The target is a DUF3489 domain-containing protein from Alphaproteobacteria, possibly one domain of a longer chain, and the binder is a nanobody of 115 residues. Everything reported here is calculated, not measured: a computational model predicts each interface and scores it, and the changes in binding are read from those scores.

Target sequence: MSDADDRIEIESITSPNHVQRVNRAKYMAMREALLPVLPKTAPGVTVAEAKAALLDHLSPDLFPGGAKAGWWLKAVQLDLEAKGVIARGSAKPVRLYRCA

Starting nanobody sequence: QVQLVESGGGLVQAGGSLRLSCAASGFTSPIIYMAWYRQAPGKEREWVAAIIIASGPTKYADSVKGRFTISRDNAKNTVYLQMNSLKPEDTAVYYCYVIAGGKYWGQGTQVTVSA

Predicted complex (target, then binder):
Amino acid sequence: MSDADDRIEIESITSPNHVQRVNRAKYMAMREALLPVLPKTAPGVTVAEAKAALLDHLSPDLFPGGAKAGWWLKAVQLDLEAKGVIARGSAKPVRLYRCA
Amino acid sequence: QVQLVESGGGLVQAGGSLRLSCAASGFTSPIIYMAWYRQAPGKEREWVAAIIIASGPTKYADSVKGRFTISRDNAKNTVYLQMNSLKPEDTAVYYCYVIAGGKYWGQGTQVTVSA
């Protein structure tokens, strides 16, 4: 019962039809840290810049010492891209920005 | 050629105020994040306040909310930290921190708050 409430389904823009269930609290903490560091216009900021800026704003209880922040950033990024909340430009390295 | 120059530190009595400045120059990439950190003797460096440039909000550590205000001069790459109602536990070296393509630290300015 509590495991279902503690999990959230995420999608991946790179793996259509694949749905993962991940920890809700960690997903939401990363999402809340990531979105403010992304501009609303292209070309956006690099993933490395976004990661560096959001580290100060991750819950230390959920991400002690920043542990696994890279994995969670990628999981949240791919989910938000699949849902159209954020987008990437065509250039390398990848830059992210918020839609609308 | 990147420079971060902090100023405004000093000795002040508890309950007093100081205003720190951090002037940033020589950056070739856009600045996306500016923050203040502090380090007291024998302790780890800790985050104090930030301006998230991309979306504009300011953020504060719980220990300084309501007493400290971070601000930015739009015409200059300068960030300020107004520190009011200072307490002896605010005694530390204060560092400017900038993200602009890379991570950059200032040399620090000493703030000492006497009882």
């Amino acid at each position: 019962m509590s495991d279902a409430d503690d999990r959230i389904e995420i999608e991946s823009i790179t793996s259509p039809n694949h749905v993962q269930r991940v920890n809700r609290a960690k997903y939401m903490a990363m999402r809340e840290a990531l979105l403010p560091v992304l501009p609303k216009t292209a070309p956006g900021v690099t993933v490395a810049e976004a990661k560096a800026a959001l580290l100060d704003h991750l819950s230390p209880d959920l991400f002690p010492g920043g542990a696994k922040a890279g994995w969670w950033l990628k999981a949240v990024q791919l989910d938000l891209e699949a849902k159209g909340v954020i987008a990437r430009g065509s250039a390398k390295p990848v830059r992210l920005y918020r839609c609308a | 050629q990147v420079q971060l120059v902090e100023s405004g530190g000093g000795l002040v009595q508890a309950g007093g105020s100081l205003r720190l400045s951090c002037a940033a120059s020589g950056f070739t990439s856009p600045i996306i994040y500016m923050a203040w950190y502090r380090q007291a003797p024998g302790k780890e460096r800790e985050w104090v306040a930030a301006i998230i440039i991309a979306s504009g909000p300011t953020k504060y550590a719980d220990s300084v909310k309501g007493r400290f205000t971070i601000s930015r001069d739009n015409a200059k790459n300068t960030v300020y930290l107004q520190m009011n109602s200072l307490k002896p536990e605010d005694t530390a070296v204060y560092y400017c921190y900038v993200i602009a393509g890379g991570k950059y630290w200032g040399q620090g300015t000493q703030v000492t708050v006497s009882a």

Residues are numbered sequentially along each chain, so the nanobody positions do not follow an antibody numbering scheme. The site on the target combines a hydrophobic part, formed by Pro36, Val37, Pro39, Val45, Ala52 and Ala53, with the polar or charged residues Glu49, Asp56 and His57. In the starting model, all three binding loops of the nanobody reach it. From the first loop, Ile32 lies against Val45 and Glu49, while Tyr33 contacts Ala53, Asp56 and His57. The second loop covers Pro36, Val37 and Pro39 with Ile52, Ala54 and Ser55, and Lys59 sits against His57. In the third loop, Ile99 rests on Glu49, Ala52 and Ala53, and the backbone of Gly101 hydrogen-bonds to Glu49. This design is the first template.

The first variant carries valine in place of Ile52 and leucine in place of Gly101, and it is far inferior to the template by the score. In the template, Ile52 fills the space beside the target's Pro36 and Val37, and Gly101 bonds to Glu49 through its backbone. The model finds no dependable placement for the variant, so its new contacts cannot be read. Leucine brings bulk where glycine has no side chain, which may disturb the third loop, but the two substitutions are not separated. The template is unchanged.

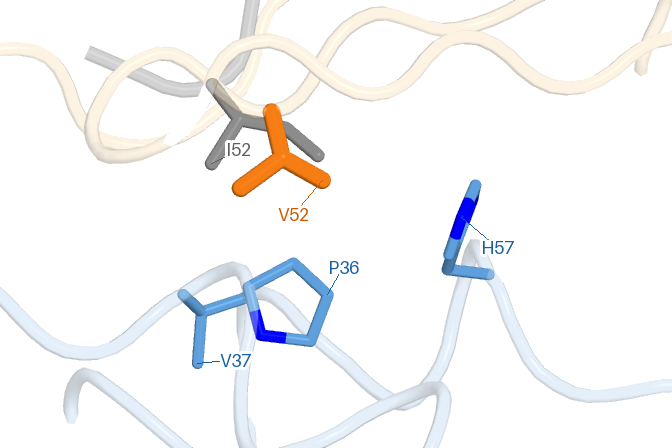
Close-up of valine (orange) in place of Ile52 (gray), with the target's Pro36, Val37 and His57 in blue. Only one of the repeated predictions is pictured each time, with dashes for its possible hydrogen bonds; a bond that most other predictions lack is treated as absent in the text.

The next variant places serine at two glycine positions, Gly56 in the second loop and Gly102 in the third. It is superior to the template by the score. Neither glycine has a steady contact with the target, and neither serine gains one, so the contacts do not explain the result. Serine makes a backbone less flexible than glycine does, and steadier loops are one possible reason. Both serines are carried forward in the new template.

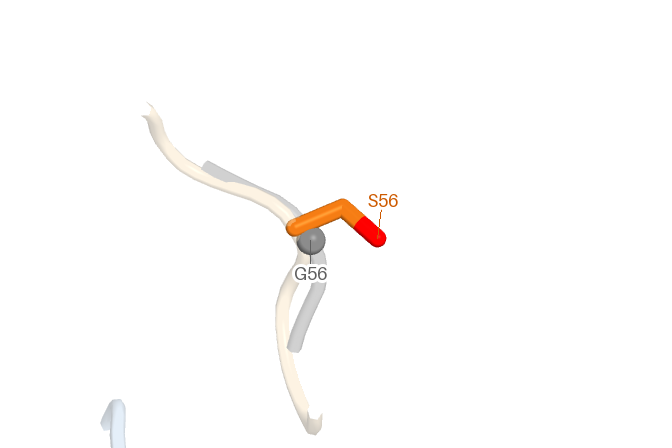
Close-up of serine in place of Gly56, with no target residue near enough to be drawn.

Lysine in place of Tyr97 and aspartate in place of Gly101, both in the third loop, are predicted to impair binding severely. Tyr97 makes only a slight contact with the target's Ala52, whereas Gly101 supplies the backbone hydrogen bond to Glu49. No reliable pose emerges for the variant. Aspartate would bring a negative charge towards the negative Glu49, a plausible source of trouble, although the lysine may contribute as well. The template stands.

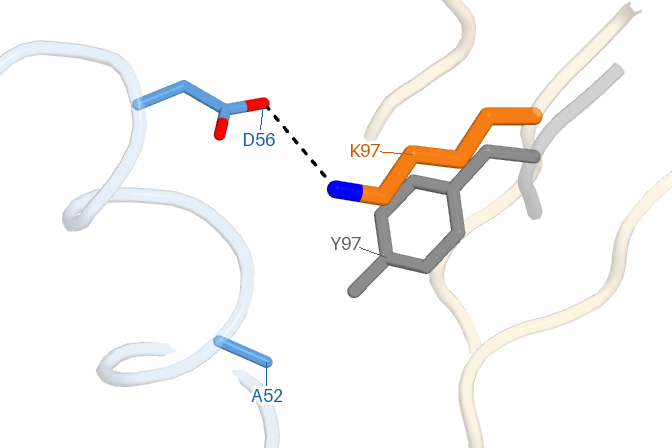
Close-up of lysine in place of Tyr97, with the target's Ala52 and Asp56.

Another variant has valine in place of Ile32 and histidine in place of Gly101, and the predicted loss is again large. Ile32 lies against Val45 and Glu49 of the target, next to the region where Gly101 bonds to Glu49. The model cannot place the altered interface with confidence. Valine remains hydrophobic and is only slightly smaller than isoleucine, while histidine adds a whole ring at a glycine position; the larger change may weigh more, but the pair leaves this open. The template is retained.

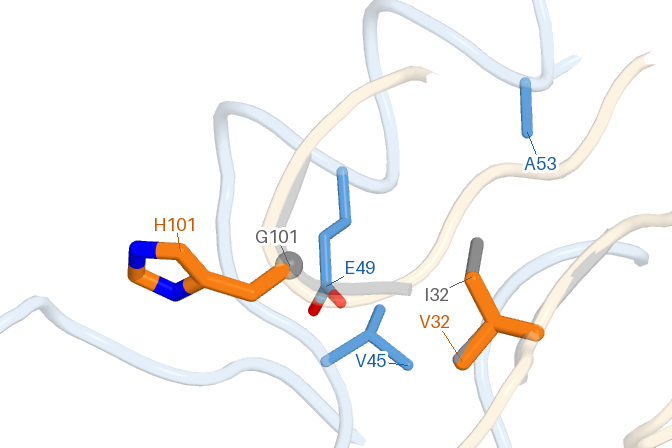
Close-up of valine in place of Ile32 and histidine in place of Gly101, laid onto the template's pose, with the target's Val45, Glu49 and Ala53.

With lysine in place of both Ala100 and Gly101, predicted binding is much weaker. Ala100 grazes the target's Glu49, and Gly101 bonds to the same residue. Two positive charges near a glutamate might look attractive, yet no trustworthy pose is found. Two long side chains in place of two very small ones may simply be too much for this part of the loop. The substitutions are dropped together, with their separate effects unknown.

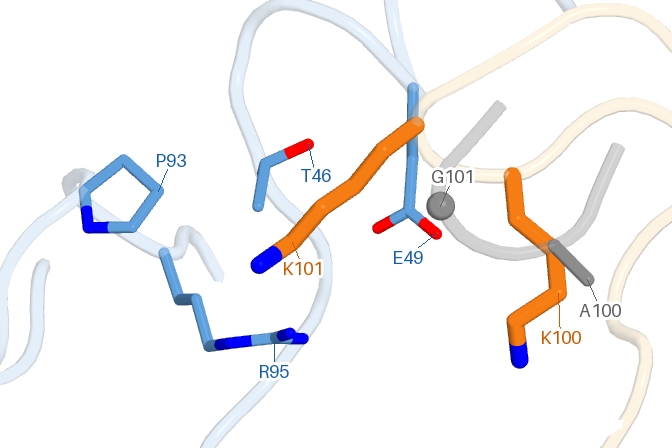
Close-up of lysine in place of Ala100 and Gly101, laid onto the template's pose, with the target's Thr46, Glu49, Pro93 and Arg95.

Valine in place of Tyr33, combined with leucine in place of Gly101, gives a variant far inferior by the score. In the template, Tyr33 lies on the target's Ala53 and hydrogen-bonds to Asp56 and His57. Valine has neither the aromatic ring nor the hydroxyl group, so it cannot replace those bonds with its side chain. That probably contributes to the loss, but Gly101 changes too and the variant's pose is uncertain. The template does not move.

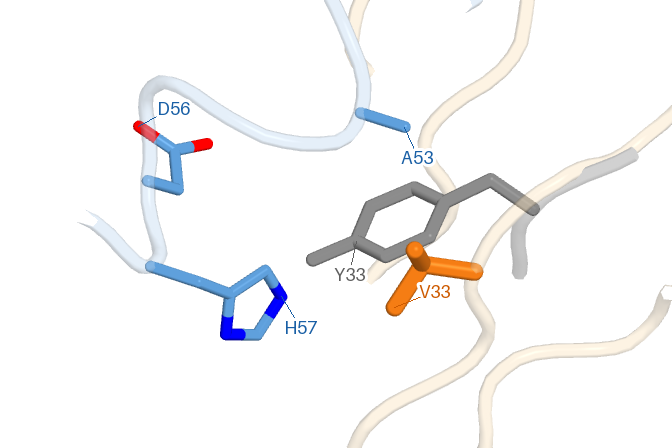
Close-up of valine in place of Tyr33, with the target's Ala53, Asp56 and His57.

Two further substitutions fall in the second loop: valine in place of Ile53 and leucine in place of Pro57. The modelled interaction gets stronger, and the variant becomes the template. Neither original residue has a steady contact with the target, nor does Val53. Leu57 just reaches the target's Pro36, and this small hydrophobic contact may help. It is a modest change to set against the gain, and the share owed to each substitution is unknown.

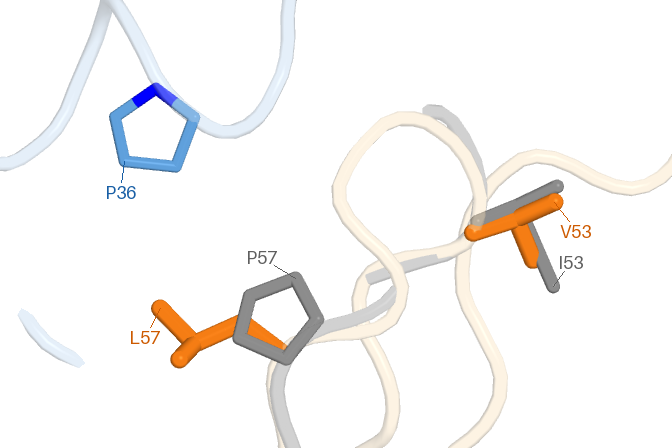
Close-up of leucine in place of Pro57 and valine in place of Ile53, with the target's Pro36.

Serine in place of Pro30 and leucine in place of Ile52 leave the predicted binding about level with the template, which is therefore kept. Ser30 gains a faint contact with the target's Glu49. Leu52 still covers Pro36 and Val37 but gives up the contact that Ile52 makes with His57, and Tyr33 no longer lies against Asp56. Leucine is as hydrophobic as isoleucine but shaped differently, which may be why most of this contact survives.

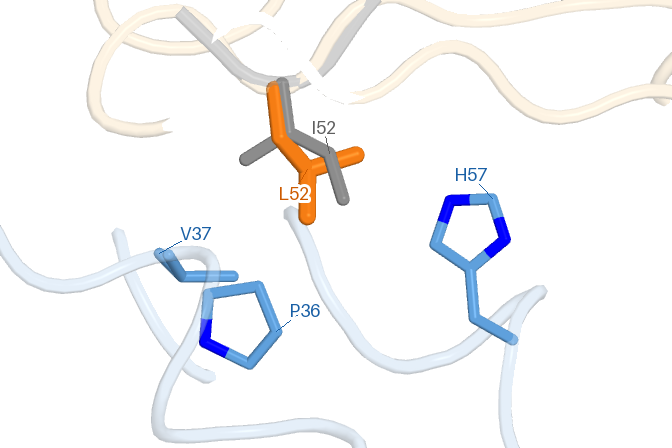
Close-up of leucine in place of Ile52, with the target's Pro36, Val37 and His57.

Valine in place of Ile32 and proline in place of Ile52 produce a large predicted loss. The template uses Ile32 against Val45 and Glu49, and Ile52 against Pro36, Val37 and His57. The variant has no pose firm enough to interpret. Proline is rigid and may force the second loop out of shape, an inference that the accompanying change at position 32 prevents from being tested. Neither substitution is carried forward.

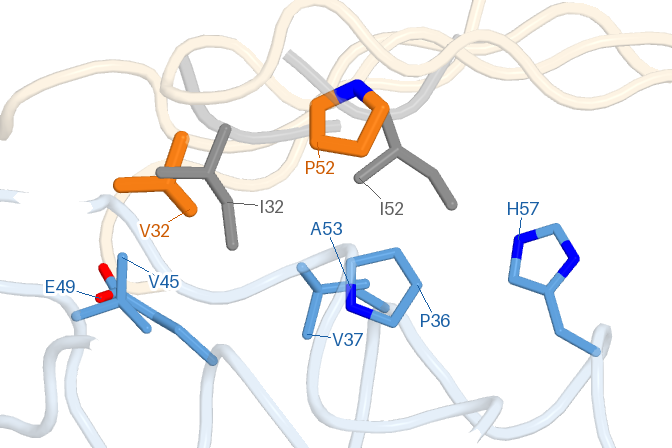
Close-up of valine in place of Ile32 and proline in place of Ile52, with the target's Pro36, Val37, Val45, Glu49, Ala53 and His57.

The following variant has phenylalanine in place of Ile52 and glutamate in place of Lys103, and it is predicted to impair binding strongly. Here the pose is readable. Phe52 keeps the contacts with Pro36, Val37 and His57 and adds Ala53, while Glu103 lies more fully on Ala52 than Lys103 does. Tyr33, however, loses both its hydrogen bond to Asp56 and its packing there. The larger aromatic ring may crowd Tyr33, so that added contact in one place costs a polar anchor in another. The template remains as it was.

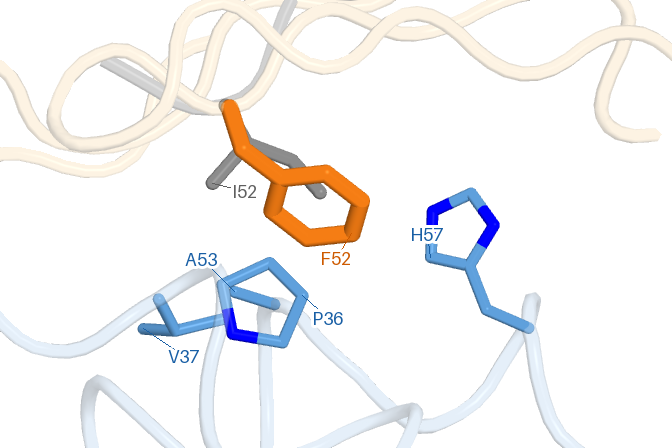
Close-up of phenylalanine in place of Ile52, with the target's Pro36, Val37, Ala53 and His57.

When lysine takes the place of Ile32 and phenylalanine that of Ile99, predicted binding is far weaker. Both isoleucines serve the hydrophobic part of the site: Ile32 on Val45 and Glu49, Ile99 on Glu49, Ala52 and Ala53. The model offers no settled arrangement for their replacements. A charged lysine is a poor match for Val45, even with Glu49 nearby, and phenylalanine is bulkier than isoleucine; either could be responsible. The template keeps both isoleucines.

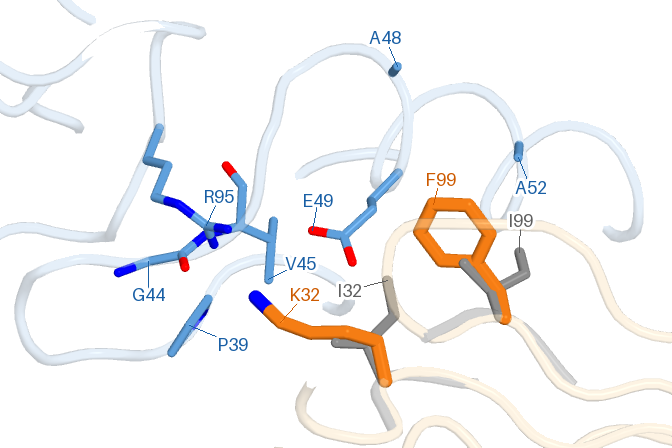
Close-up of phenylalanine in place of Ile99 and lysine in place of Ile32, laid onto the template's pose, with the target's Pro39, Gly44, Val45, Ala48, Glu49, Ala52 and Arg95.

Phenylalanine in place of Ile52 appears again, this time with aspartate in place of Gly101, and the variant is inferior by the score, by a plain margin. Phe52 again adds Ala53 to its contacts, and Tyr33 again loses its bond to Asp56 and its packing there. Trp47 also comes away from Asp56. Asp101 only brushes Glu49, without the backbone hydrogen bond that Gly101 makes, and repulsion between two negative side chains may be part of the reason. The template is not replaced.

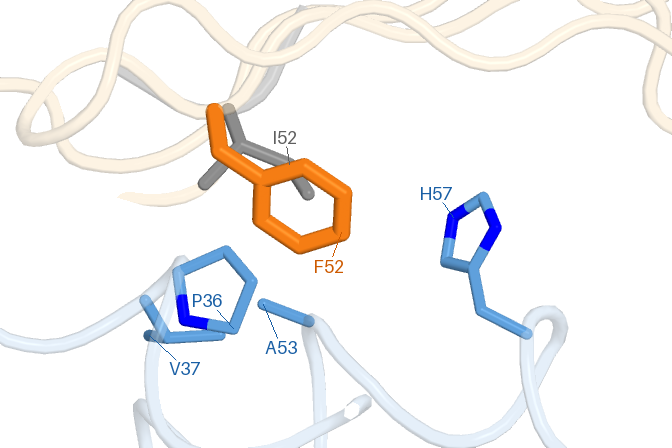
Close-up of phenylalanine in place of Ile52, with the target's Pro36, Val37, Ala53 and His57.

Leucine in place of Ile32 and lysine in place of Tyr33 alter neighbouring residues of the first loop, with a large predicted loss. Tyr33 lies on the target's Ala53 and Asp56 and hydrogen-bonds to Asp56. Lysine could in principle attract that aspartate, but it lacks the aromatic ring, which may matter more. With no clear pose, and with leucine changing the neighbouring contact, the cause stays unresolved. The template is left alone.

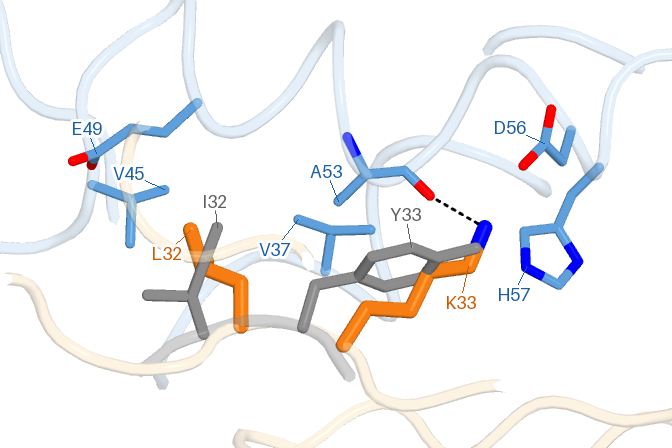
Close-up of lysine in place of Tyr33 and leucine in place of Ile32, with the target's Val37, Val45, Glu49, Ala53, Asp56 and His57.

Glycine in place of Lys59 and glutamate in place of Lys103 also yield a variant far inferior by the score. Lys59 rests against the target's His57, and Lys103 has a marginal contact with Ala52. Glycine has no side chain with which to cover His57, a likely contributor to the loss, though the charge reversal at position 103 may matter too. The model gives no confident view of the new interface. Both lysines stay.

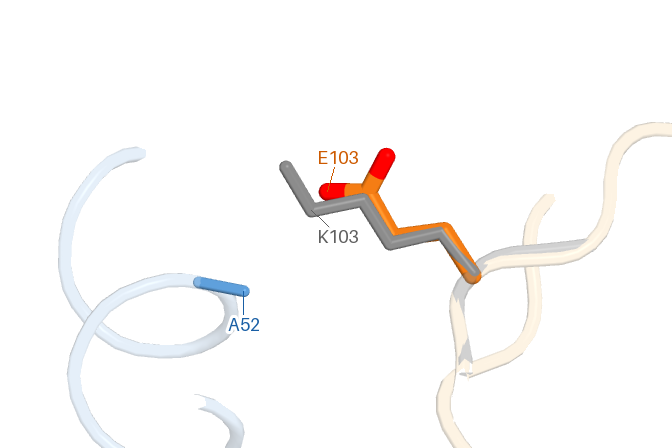
Close-up of glutamate in place of Lys103, laid onto the template's pose, with the target's Ala52.

Valine in place of Ile32 and serine in place of Ala50 are predicted to improve binding, and both enter the new template. Val32 keeps the contacts with Val45 and Glu49. Ser50 now touches Asp56 and His57, which Ala50 does not reach. Around it, Trp47 gains a hydrogen bond to Asp56 as Tyr37 loses one, and Leu57 settles against His57. A small polar residue beside Asp56 and His57 is a reasonable fit, but the gain belongs to the pair.

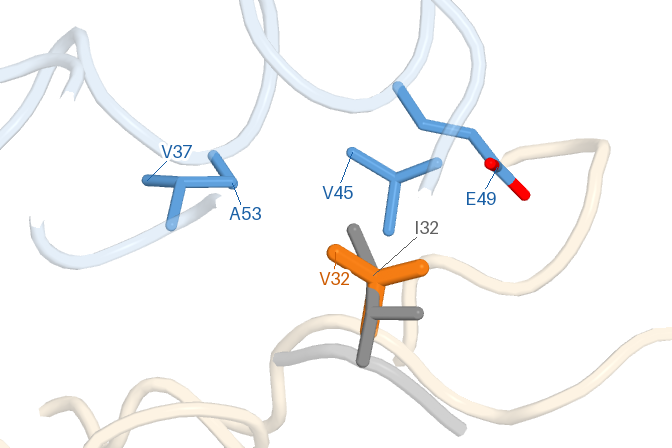
Close-up of valine in place of Ile32, with the target's Val37, Val45, Glu49 and Ala53.

The next variant has glycine in place of Ser55 and serine in place of Gly101, and its predicted loss is large. The side chain of Ser55 hydrogen-bonds to the backbone of the target's Pro36, and glycine has no side chain to do so. At position 101, even a small side chain accompanies a loss, but no firm pose shows what becomes of the bond to Glu49. The missing serine hydroxyl is a probable factor, not a proven one. The template holds.

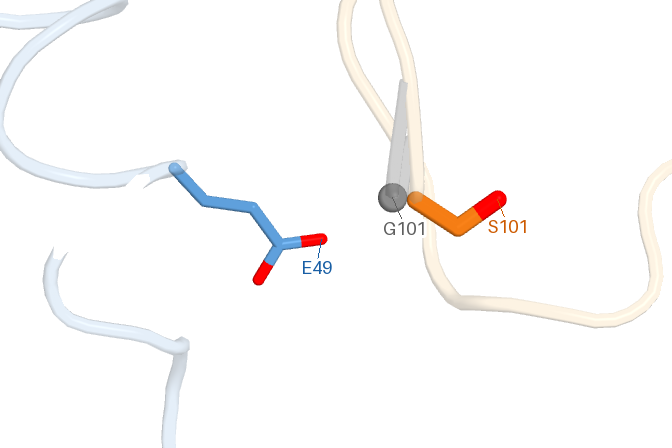
Close-up of serine in place of Gly101, laid onto the template's pose, with the target's Glu49.

Phenylalanine in place of Tyr33 and aspartate in place of Thr58 are predicted to impair binding by a large margin. Phe33 still lies on Ala53 but loses the packing and hydrogen bond to Asp56, and Asp58 loses the light contact Thr58 has with His57. New hydrogen bonds from Tyr37 to Asp56 and from Ser50 to His57 do not make up for this, and Trp47 loses its own bond to Asp56. Phenylalanine differs from tyrosine only by the missing hydroxyl, so that group may well matter, although Asp58 clouds the comparison. The template is preserved.

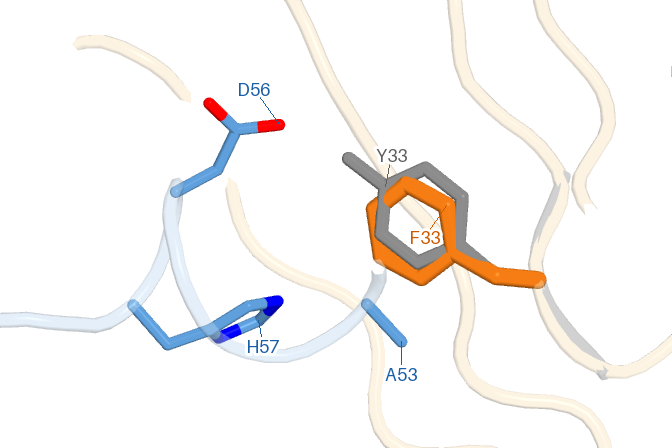
Close-up of phenylalanine in place of Tyr33, with the target's Ala53, Asp56 and His57.

Threonine in place of Ser55 and phenylalanine in place of Leu57 make a variant that is likewise far inferior by the score. Yet Thr55 keeps the hydrogen bond to the backbone of Pro36, and Phe57 still covers Pro36 and His57. Tyr37, Ser50 and Lys59 even gain hydrogen bonds, to Asp56, His57 and the backbone of His57 respectively, while Trp47 loses its bond to Asp56. The contacts do not account for so large a loss. Both new side chains are bulkier, which may strain the loop. The template again stays in place.

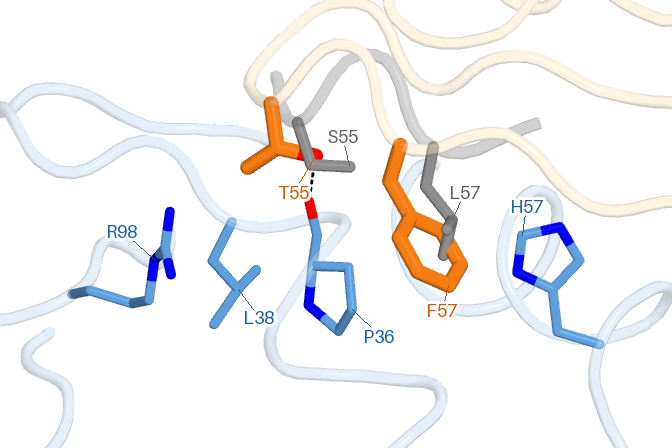
Close-up of threonine in place of Ser55 and phenylalanine in place of Leu57, with the target's Pro36, Leu38, His57 and Arg98.

The best design overall is therefore the template that gained Val32 and Ser50. It also carries Val53, Ser56, Leu57 and Ser102, and its predicted binding is far stronger than that of the starting nanobody.

Best design sequence: QVQLVESGGGLVQAGGSLRLSCAASGFTSPIVYMAWYRQAPGKEREWVASIIVASSLTKYADSVKGRFTISRDNAKNTVYLQMNSLKPEDTAVYYCYVIAGSKYWGQGTQVTVSA

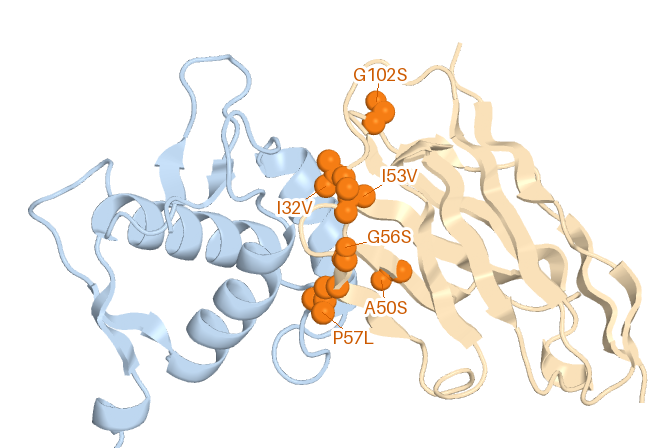
The whole complex of the best design, with the target in pale blue, the binder in pale orange and the side chains that differ from the start as orange spheres.

Taken together, the predictions favor a binder that matches the hydrophobic part of the target closely and keeps its polar contacts with Glu49, Asp56, His57 and the backbone of Pro36. Position 32 calls for a compact hydrophobic residue against Val45 and Glu49; valine appears in the best design, while lysine and leucine occur only in losing pairs. Position 33 favors tyrosine, since valine, lysine and phenylalanine all accompany large losses, though never alone. At position 52, isoleucine serves Pro36, Val37 and His57 well and leucine comes out about level, whereas valine, proline and phenylalanine appear only in weaker variants. Ile99 covers Ala52 and Ala53, and its one replacement, phenylalanine, comes in a losing pair.

Among the polar positions, Ser55 reaches the backbone of Pro36, Lys59 covers His57, and Trp47 and Ser50 lie near Asp56. Leu57 adds hydrophobic contact with Pro36 and His57. Gly101 is best left as glycine: leucine, aspartate, histidine, lysine and serine all coincide with losses there, although a second substitution is present each time. The main things to avoid are side chains at position 101, bulk at position 52 that costs Tyr33 its hold on Asp56, and the assumption that more contacts mean stronger predicted binding. The serines at positions 56 and 102 make the complementary point, as they arrive with a predicted gain and touch nothing on the target.